# Side-chain substitutions in a minibinder against an Arenimonas DUF3828 protein

The site on this DUF3828 domain-containing protein from Arenimonas consists mostly of loops in which hydrophobic side chains lie beside acidic ones. A binder must cover the nonpolar surface while leaving the charges either solvated or paired.

Target sequence: MLLATALLAAALPAMADNAILRLRQFLDAHGRQDGLPKGAEAVAIAPHLSAALNAAIESARAEQAAFVRDNPGEKPPYIEGKLFTSVLFEPFTAYAPVMPAGGCPAPRCVIRVDFVDAASSPDVAWHDEYVLVLEDDRWRIDDVHFRGGFDFGNHGSLRASLPAPVAR

Starting binder, 65 residues: GVEEQIKEQRKAGRDLEAEFKAQMAAAGGSAEGEAEVKKDGQRRYEEIKDKLYALFMEQDRLEAQ

Predicted structure:
Amino acid sequence: MLLATALLAAALPAMADNAILRLRQFLDAHGRQDGLPKGAEAVAIAPHLSAALNAAIESARAEQAAFVRDNPGEKPPYIEGKLFTSVLFEPFTAYAPVMPAGGCPAPRCVIRVDFVDAASSPDVAWHDEYVLVLEDDRWRIDDVHFRGGFDFGNHGSLRASLPAPVAR
Amino acid sequence: GVEEQIKEQRKAGRDLEAEFKAQMAAAGGSAEGEAEVKKDGQRRYEEIKDKLYALFMEQDRLEAQ
């Protein structure tokens, strides 16, 4: 009994990080910002993103800054529309992650999120797929696969739409 | 105000989506007709994005005051 109890206590590991919870934390922190994340929102979302995705966003910021410097008065890249979802113009008002049938085995999990914009008339609904990777024992967003099917919206994936991280 | 104009442009984006689908259907698989619908749709889409950019810049300017 004591040895079995001690083994059971030792066998109760720290619970594995919860991918759905991390995704909800990101979606709650990310709000409705257009373009590249900036200000307080950028600070809030960065811990939820993989190193690779953060680096790609930093490459996009560098490209944007160079464009603005070299082309004053012109519209810079990465300035309008939603970055992390298919719909470009309307923010979502509600979302619901869908647990994958096989769960989220390490080190990579793809989670469908159903979105609704109920402020539009009529309501607009779509879904996207969020690619999460396990880094330093925490699930982080590495990519978004755009599944909304809008003719005028984001297509393909977030990582494909951003520049490659700049070589050192 | 600026917020109302942003909402109008976002609605214009959804209207463009519906209008484009109808125009592509009306083109009936004609390569030339579909190309013209796509060209016009892309032009209108870029115009909406340019207007939104200008409105976002004005909104930021007003909030900084």

All structures and binding effects described here are computed, and none has been measured. Each variant carries substitutions in the parent sequence, meaning the best binder so far, which changes only where stated.

1. Glu17Val + Gly41Tyr + Asp50Gln. Binder Glu17, in helix 1, hydrogen-bonds to the target backbone at Asp151 and Phe152. In helix 2, Gly41 grazes target Phe152 and Asp50 pairs with target Lys75. If the binder takes on these substitutions, engagement will likely be severely impaired. No reliable bound structure emerges; lost hydrogen bonds or crowding by tyrosine could be responsible.

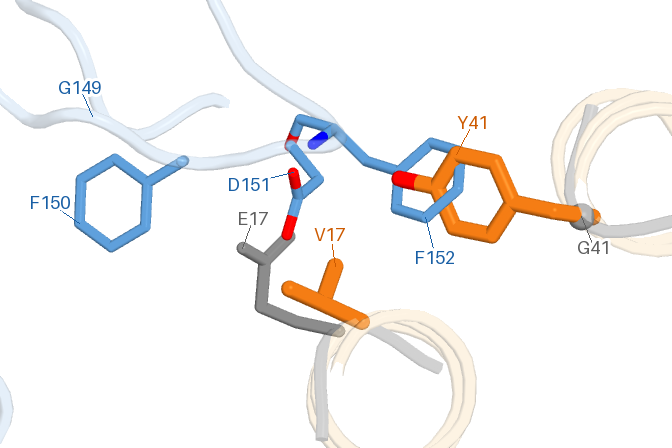
Glu17Val and Gly41Tyr, overlaid on the parent's pose near target Phe150, Asp151 and Phe152, with old side chains gray, new ones orange and target residues blue. Dashes in these pictures mark polar contacts in a single prediction; only those that persist from model to model count as bonds in the text.

2. Arg14Tyr. Binder Arg14, in helix 1, forms a salt bridge with target Glu90 and touches Val124. Checked in silico, the substitution looks neutral. Tyrosine contacts target Val87, Glu90, Ser120 and Val124 and hydrogen-bonds to Asp117, perhaps offsetting the lost bridge.

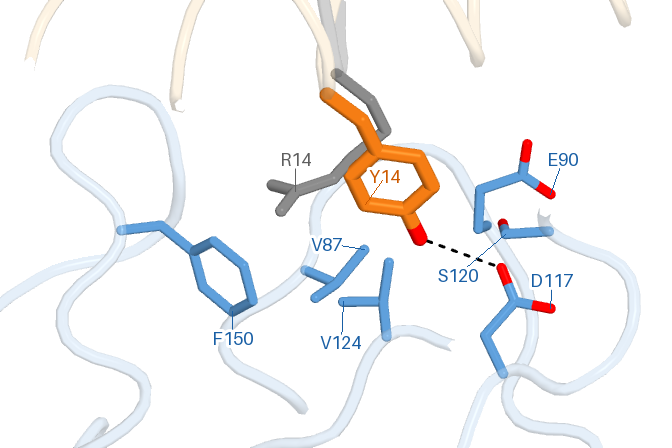
Arg14Tyr beside target Val87, Glu90, Asp117 and Val124.

3. Phe20Leu + Tyr45Arg + Asp60Glu. Binder Phe20 rests on target Asp151 and Phe152, Tyr45 covers target Leu88, Phe89 and Phe152, and Asp60 pairs with target Lys38. Predicted binding is far lower. The binder cannot be placed with confidence, plausibly because a hydrophobic patch loses aromatic cover and meets a charge instead.

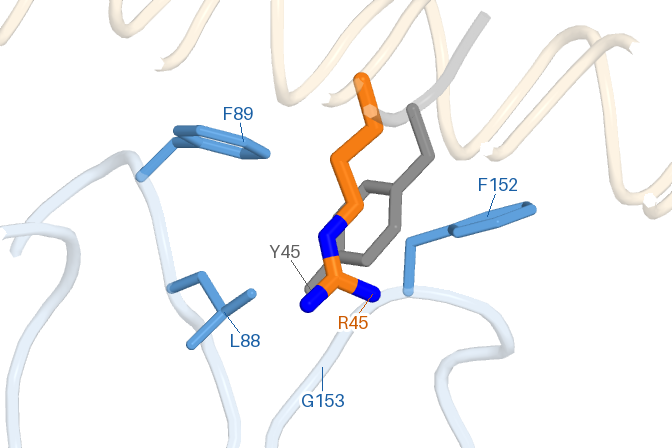
Tyr45Arg with target Leu88, Phe89 and Phe152.

4. Phe20Tyr + Ile48Arg. Binder Phe20 meets target Asp151 and Phe152, while Ile48, in helix 2, lies against target Phe89. Modelled affinity probably sinks below the parent's. Tyr20 hydrogen-bonds to target Asp151, and Arg48 pairs with target Glu90. These gains may merely displace existing interactions, since binder Arg14 loses its salt bridge and Glu17 a backbone hydrogen bond.

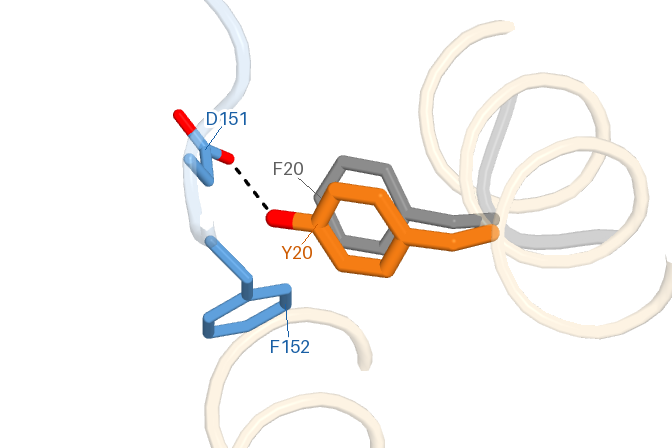
Phe20Tyr near target Asp151 and Phe152, with the parent overlaid on the new pose.

5. Gly13Asn. Binder Gly13, in helix 1, scarcely reaches target Phe89. The variant's affinity is estimated to be higher than the parent's. Asparagine settles against that ring, probably filling space that glycine leaves empty. The variant becomes the parent sequence.

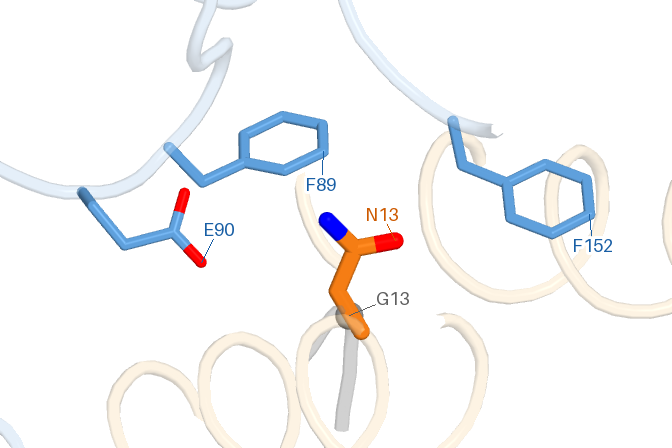
Gly13Asn beside target Phe89, Glu90 and Phe152.

6. Leu16Arg + Tyr45Trp. Binder Leu16 and Tyr45 both touch target Phe152, and the tyrosine also meets target Leu88. If these substitutions are applied, binding is expected to fall sharply. Those contacts persist, and Trp45 reaches target Phe89 as binder Asn13 leaves it. The contacts hardly explain the drop, though charge or excess bulk in a nonpolar cluster might.

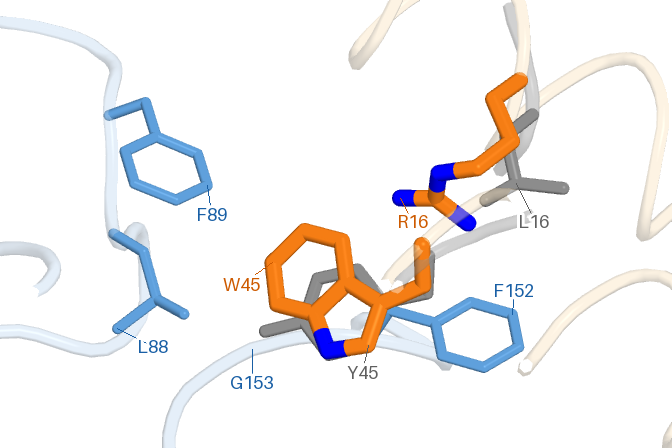
Leu16Arg and Tyr45Trp with target Leu88, Phe89 and Phe152.

7. Arg10Lys + Arg14Lys + Tyr53Trp. Binder Arg10 hydrogen-bonds to the backbone of target Phe89, Arg14 pairs with target Glu90, and Tyr53 covers target Lys75, Pro76 and Ile79. With these substitutions, predicted engagement is preserved. Lys10 keeps the hydrogen bond, Lys14 touches target Glu90 without pairing, and Trp53 adds target Glu74. Conserving charge and aromatic character appears sufficient here.

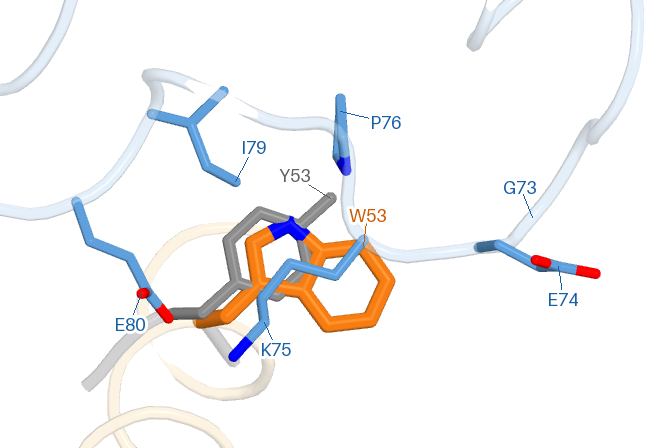
Tyr53Trp beside target Glu74, Lys75, Pro76 and Ile79.

8. Leu16Phe + Phe20Ala. Both original residues contact target Phe152 from helix 1. In silico, this looks like a major downgrade. No dependable pose is found, suggesting that a ring at position 16 cannot replace the one removed from 20.

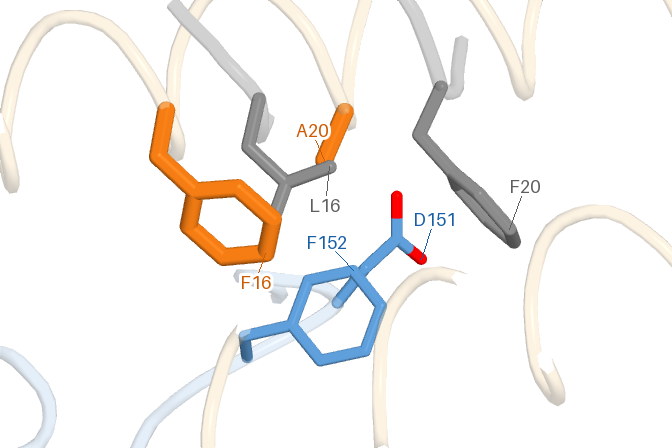
Leu16Phe and Phe20Ala with target Asp151 and Phe152.

9. Tyr45Phe + Leu52Phe. In binder helix 2, Tyr45 touches target Leu88 and Phe152, and Leu52 touches target Phe89. Computed binding is higher. Both phenylalanines keep those partners, while binder Arg14 gains a salt bridge with target Asp117. Shedding a hydroxyl and adding a ring may suit this nonpolar surface, although neither change is isolated. Both enter the parent sequence.

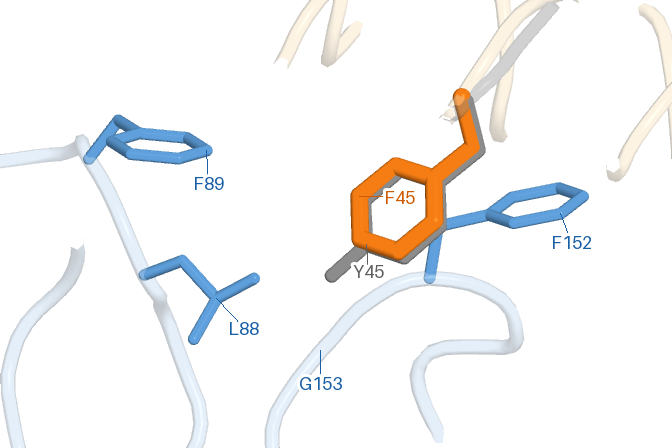
Tyr45Phe beside target Leu88, Phe89 and Phe152.

10. Arg14Tyr + Phe45Tyr + Phe56Met. Binder Arg14 pairs with target Asp117, Phe45 covers target Leu88 and Phe152, and Phe56 meets target Asp34 and Phe89. Predicted affinity probably falls below the parent's. Tyr14 trades the salt bridge for a hydrogen bond, and Tyr45 keeps the same partners. Met56 makes no lasting contact, which may contribute to the loss.

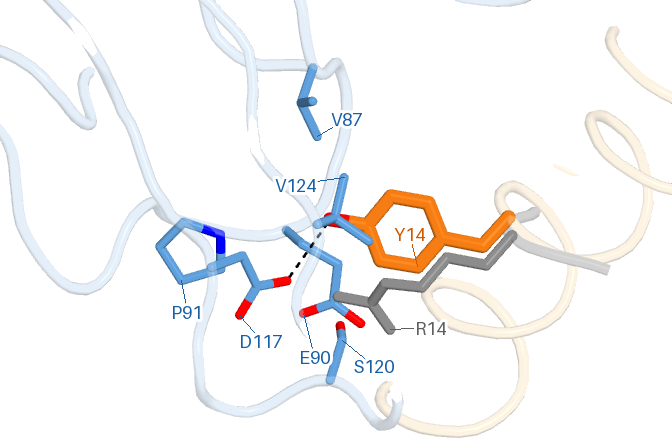
Arg14Tyr with target Val87, Glu90, Asp117 and Ser120.

11. Phe20Tyr + Phe45Tyr + Phe56Tyr. Binder Phe20 and Phe45 share target Phe152, while Phe56 touches target Asp34 and Phe89. Affinity is estimated to be close to the parent's. Positions 20 and 45 retain their contacts, and Tyr56 leaves target Phe89 but hydrogen-bonds to Asp34. With the rings intact, the hydroxyls seem tolerable in combination.

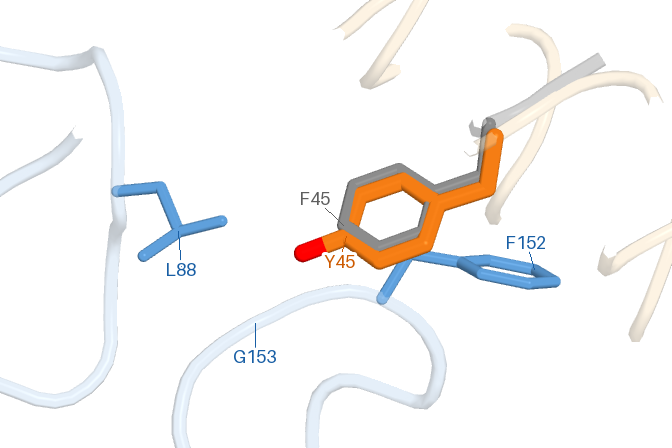
Phe45Tyr beside target Leu88, Phe152 and Gly153.

12. Arg14His + Phe20His + Lys49Tyr. Binder Arg14 engages target Glu90, Asp117, Ser120 and Val124; Phe20 meets target Asp151 and Phe152; Lys49 touches target Phe89. With these changes applied, binding is predicted to drop steeply. His20 keeps its partners and Tyr49 hydrogen-bonds to target Glu80, but His14 retains only target Val124. Its lost polar contacts are one possible cause.

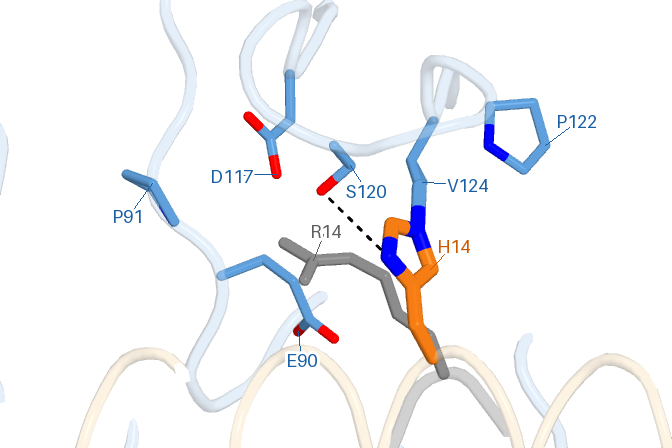
Arg14His with target Glu90, Asp117, Ser120 and Val124.

13. Phe20His. Binder Phe20 lies against target Asp151 and Phe152. If the binder takes on histidine here, engagement is expected to hold steady. Both contacts survive, so a smaller, polar ring apparently suffices. The preceding loss therefore probably involves position 14, position 49 or the combination.

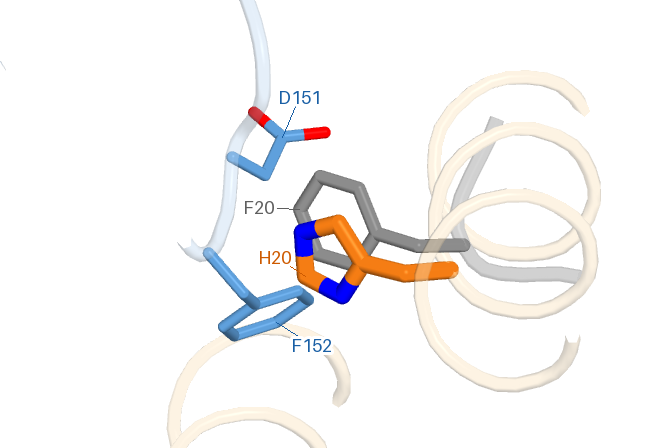
Phe20His beside target Asp151 and Phe152.

14. Asn13Arg + Leu16Tyr + Tyr53Arg. Binder Asn13 now hydrogen-bonds to target Glu90, Leu16 touches target Phe152, and Tyr53 covers target Lys75 and Ile79. Checked computationally, the variant looks like a downgrade. Arg13 pairs with target Glu90 and Tyr16 keeps its partner, but Arg53 loses target Lys75, and binder Glu17 loses its hydrogen bond to target Phe152. These losses may outweigh the new pairing.

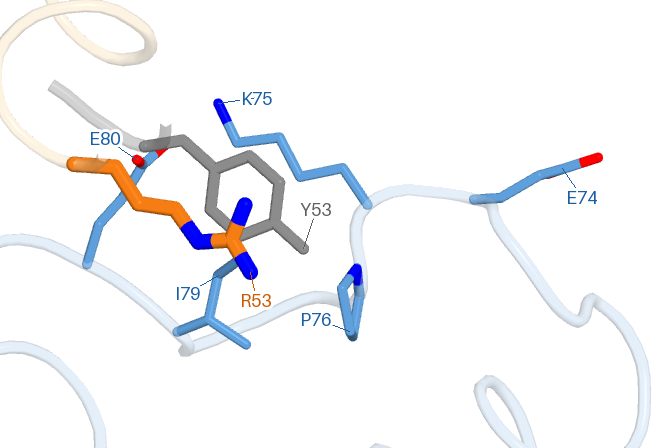
Tyr53Arg with target Lys75, Pro76, Ile79 and Glu80.

15. Arg14Lys + Lys21Ile + Asp50Asn. The original residues form salt bridges with target Asp117, Asp151 and Lys75, respectively. Modelled binding is much lower. Lys14 switches to target Glu90, Ile21 only brushes target Asp151, and Asn50 hydrogen-bonds to target Lys75. Disturbing several charge pairs together is the likely cost.

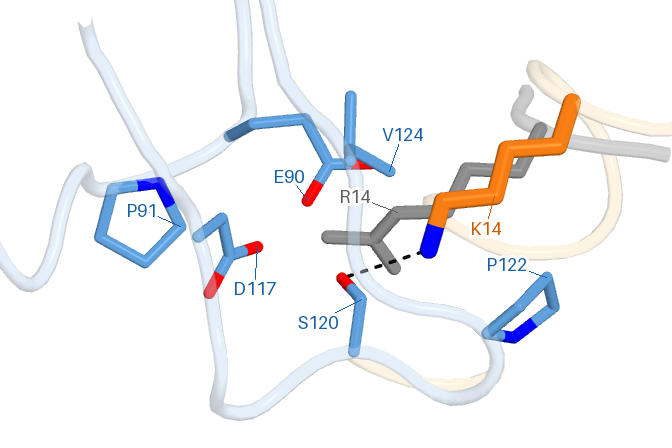
Arg14Lys beside target Glu90, Asp117 and Ser120.

16. Gly28Glu + Lys38Glu + Phe56Lys. Binder Gly28, in a loop, and Lys38, in helix 2, have no persistent target contact; Phe56 touches target Asp34 and Phe89. Predicted affinity probably rises above the parent's. Lys56 forms a salt bridge with target Asp34, and binder Asn13 hydrogen-bonds to the backbone of target Phe152, although binder Arg14 and Lys21 lose their bridges. Lysine plausibly suits the aspartate better than a ring does, but the new glutamates, still away from the interface, could also contribute. All three substitutions are retained.

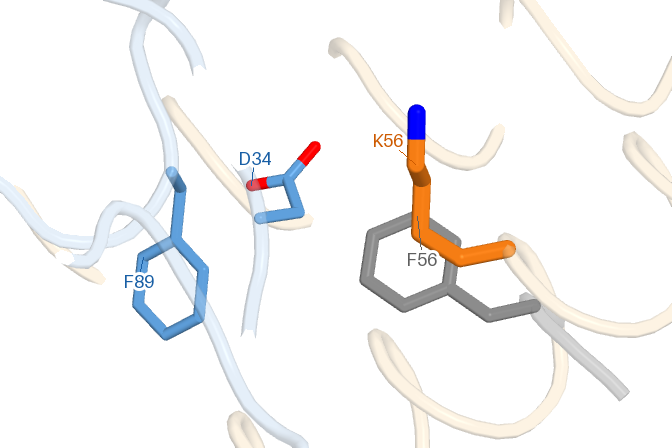
Phe56Lys beside target Asp34 and Phe89.

The best design carries Gly13Asn + Gly28Glu + Lys38Glu + Tyr45Phe + Leu52Phe + Phe56Lys and is predicted to bind far better than the starting binder, with a confidently modelled interface.

Final sequence: GVEEQIKEQRKANRDLEAEFKAQMAAAEGSAEGEAEVEKDGQRRFEEIKDKFYALKMEQDRLEAQ

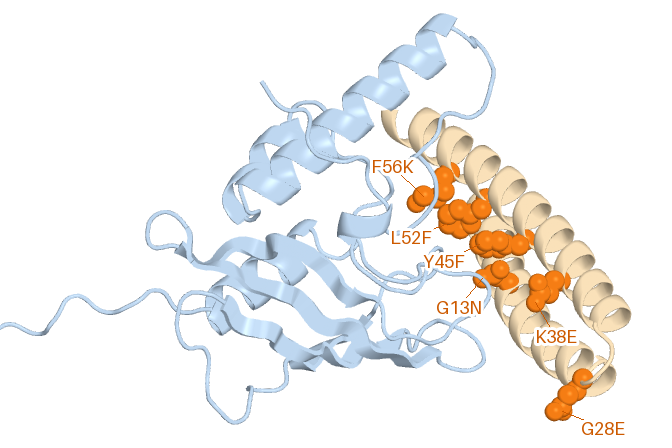
The final complex, with the target pale blue, the binder pale orange and substituted side chains as orange spheres.

The predictions favor a binder that covers target Leu88, Phe89 and Phe152 with nonpolar side chains: Leu16, Ile48, phenylalanines at 45 and 52, and a ring at 20, where histidine also serves. Asparagine is preferred to glycine at binder position 13, and an aromatic residue at 53 suits target Lys75 and Ile79. Around this core, they favor binder Arg10 and Glu17 hydrogen-bonding to the target backbone, Asp50 facing target Lys75, Lys56 facing target Asp34, and a long side chain such as arginine or tyrosine at 14.

They disfavor arginine at binder positions 16, 45 and 48, loss of the ring at 20, and removal of several salt bridges at once. These cautions come from combined substitutions, so the cost of each change remains an inference.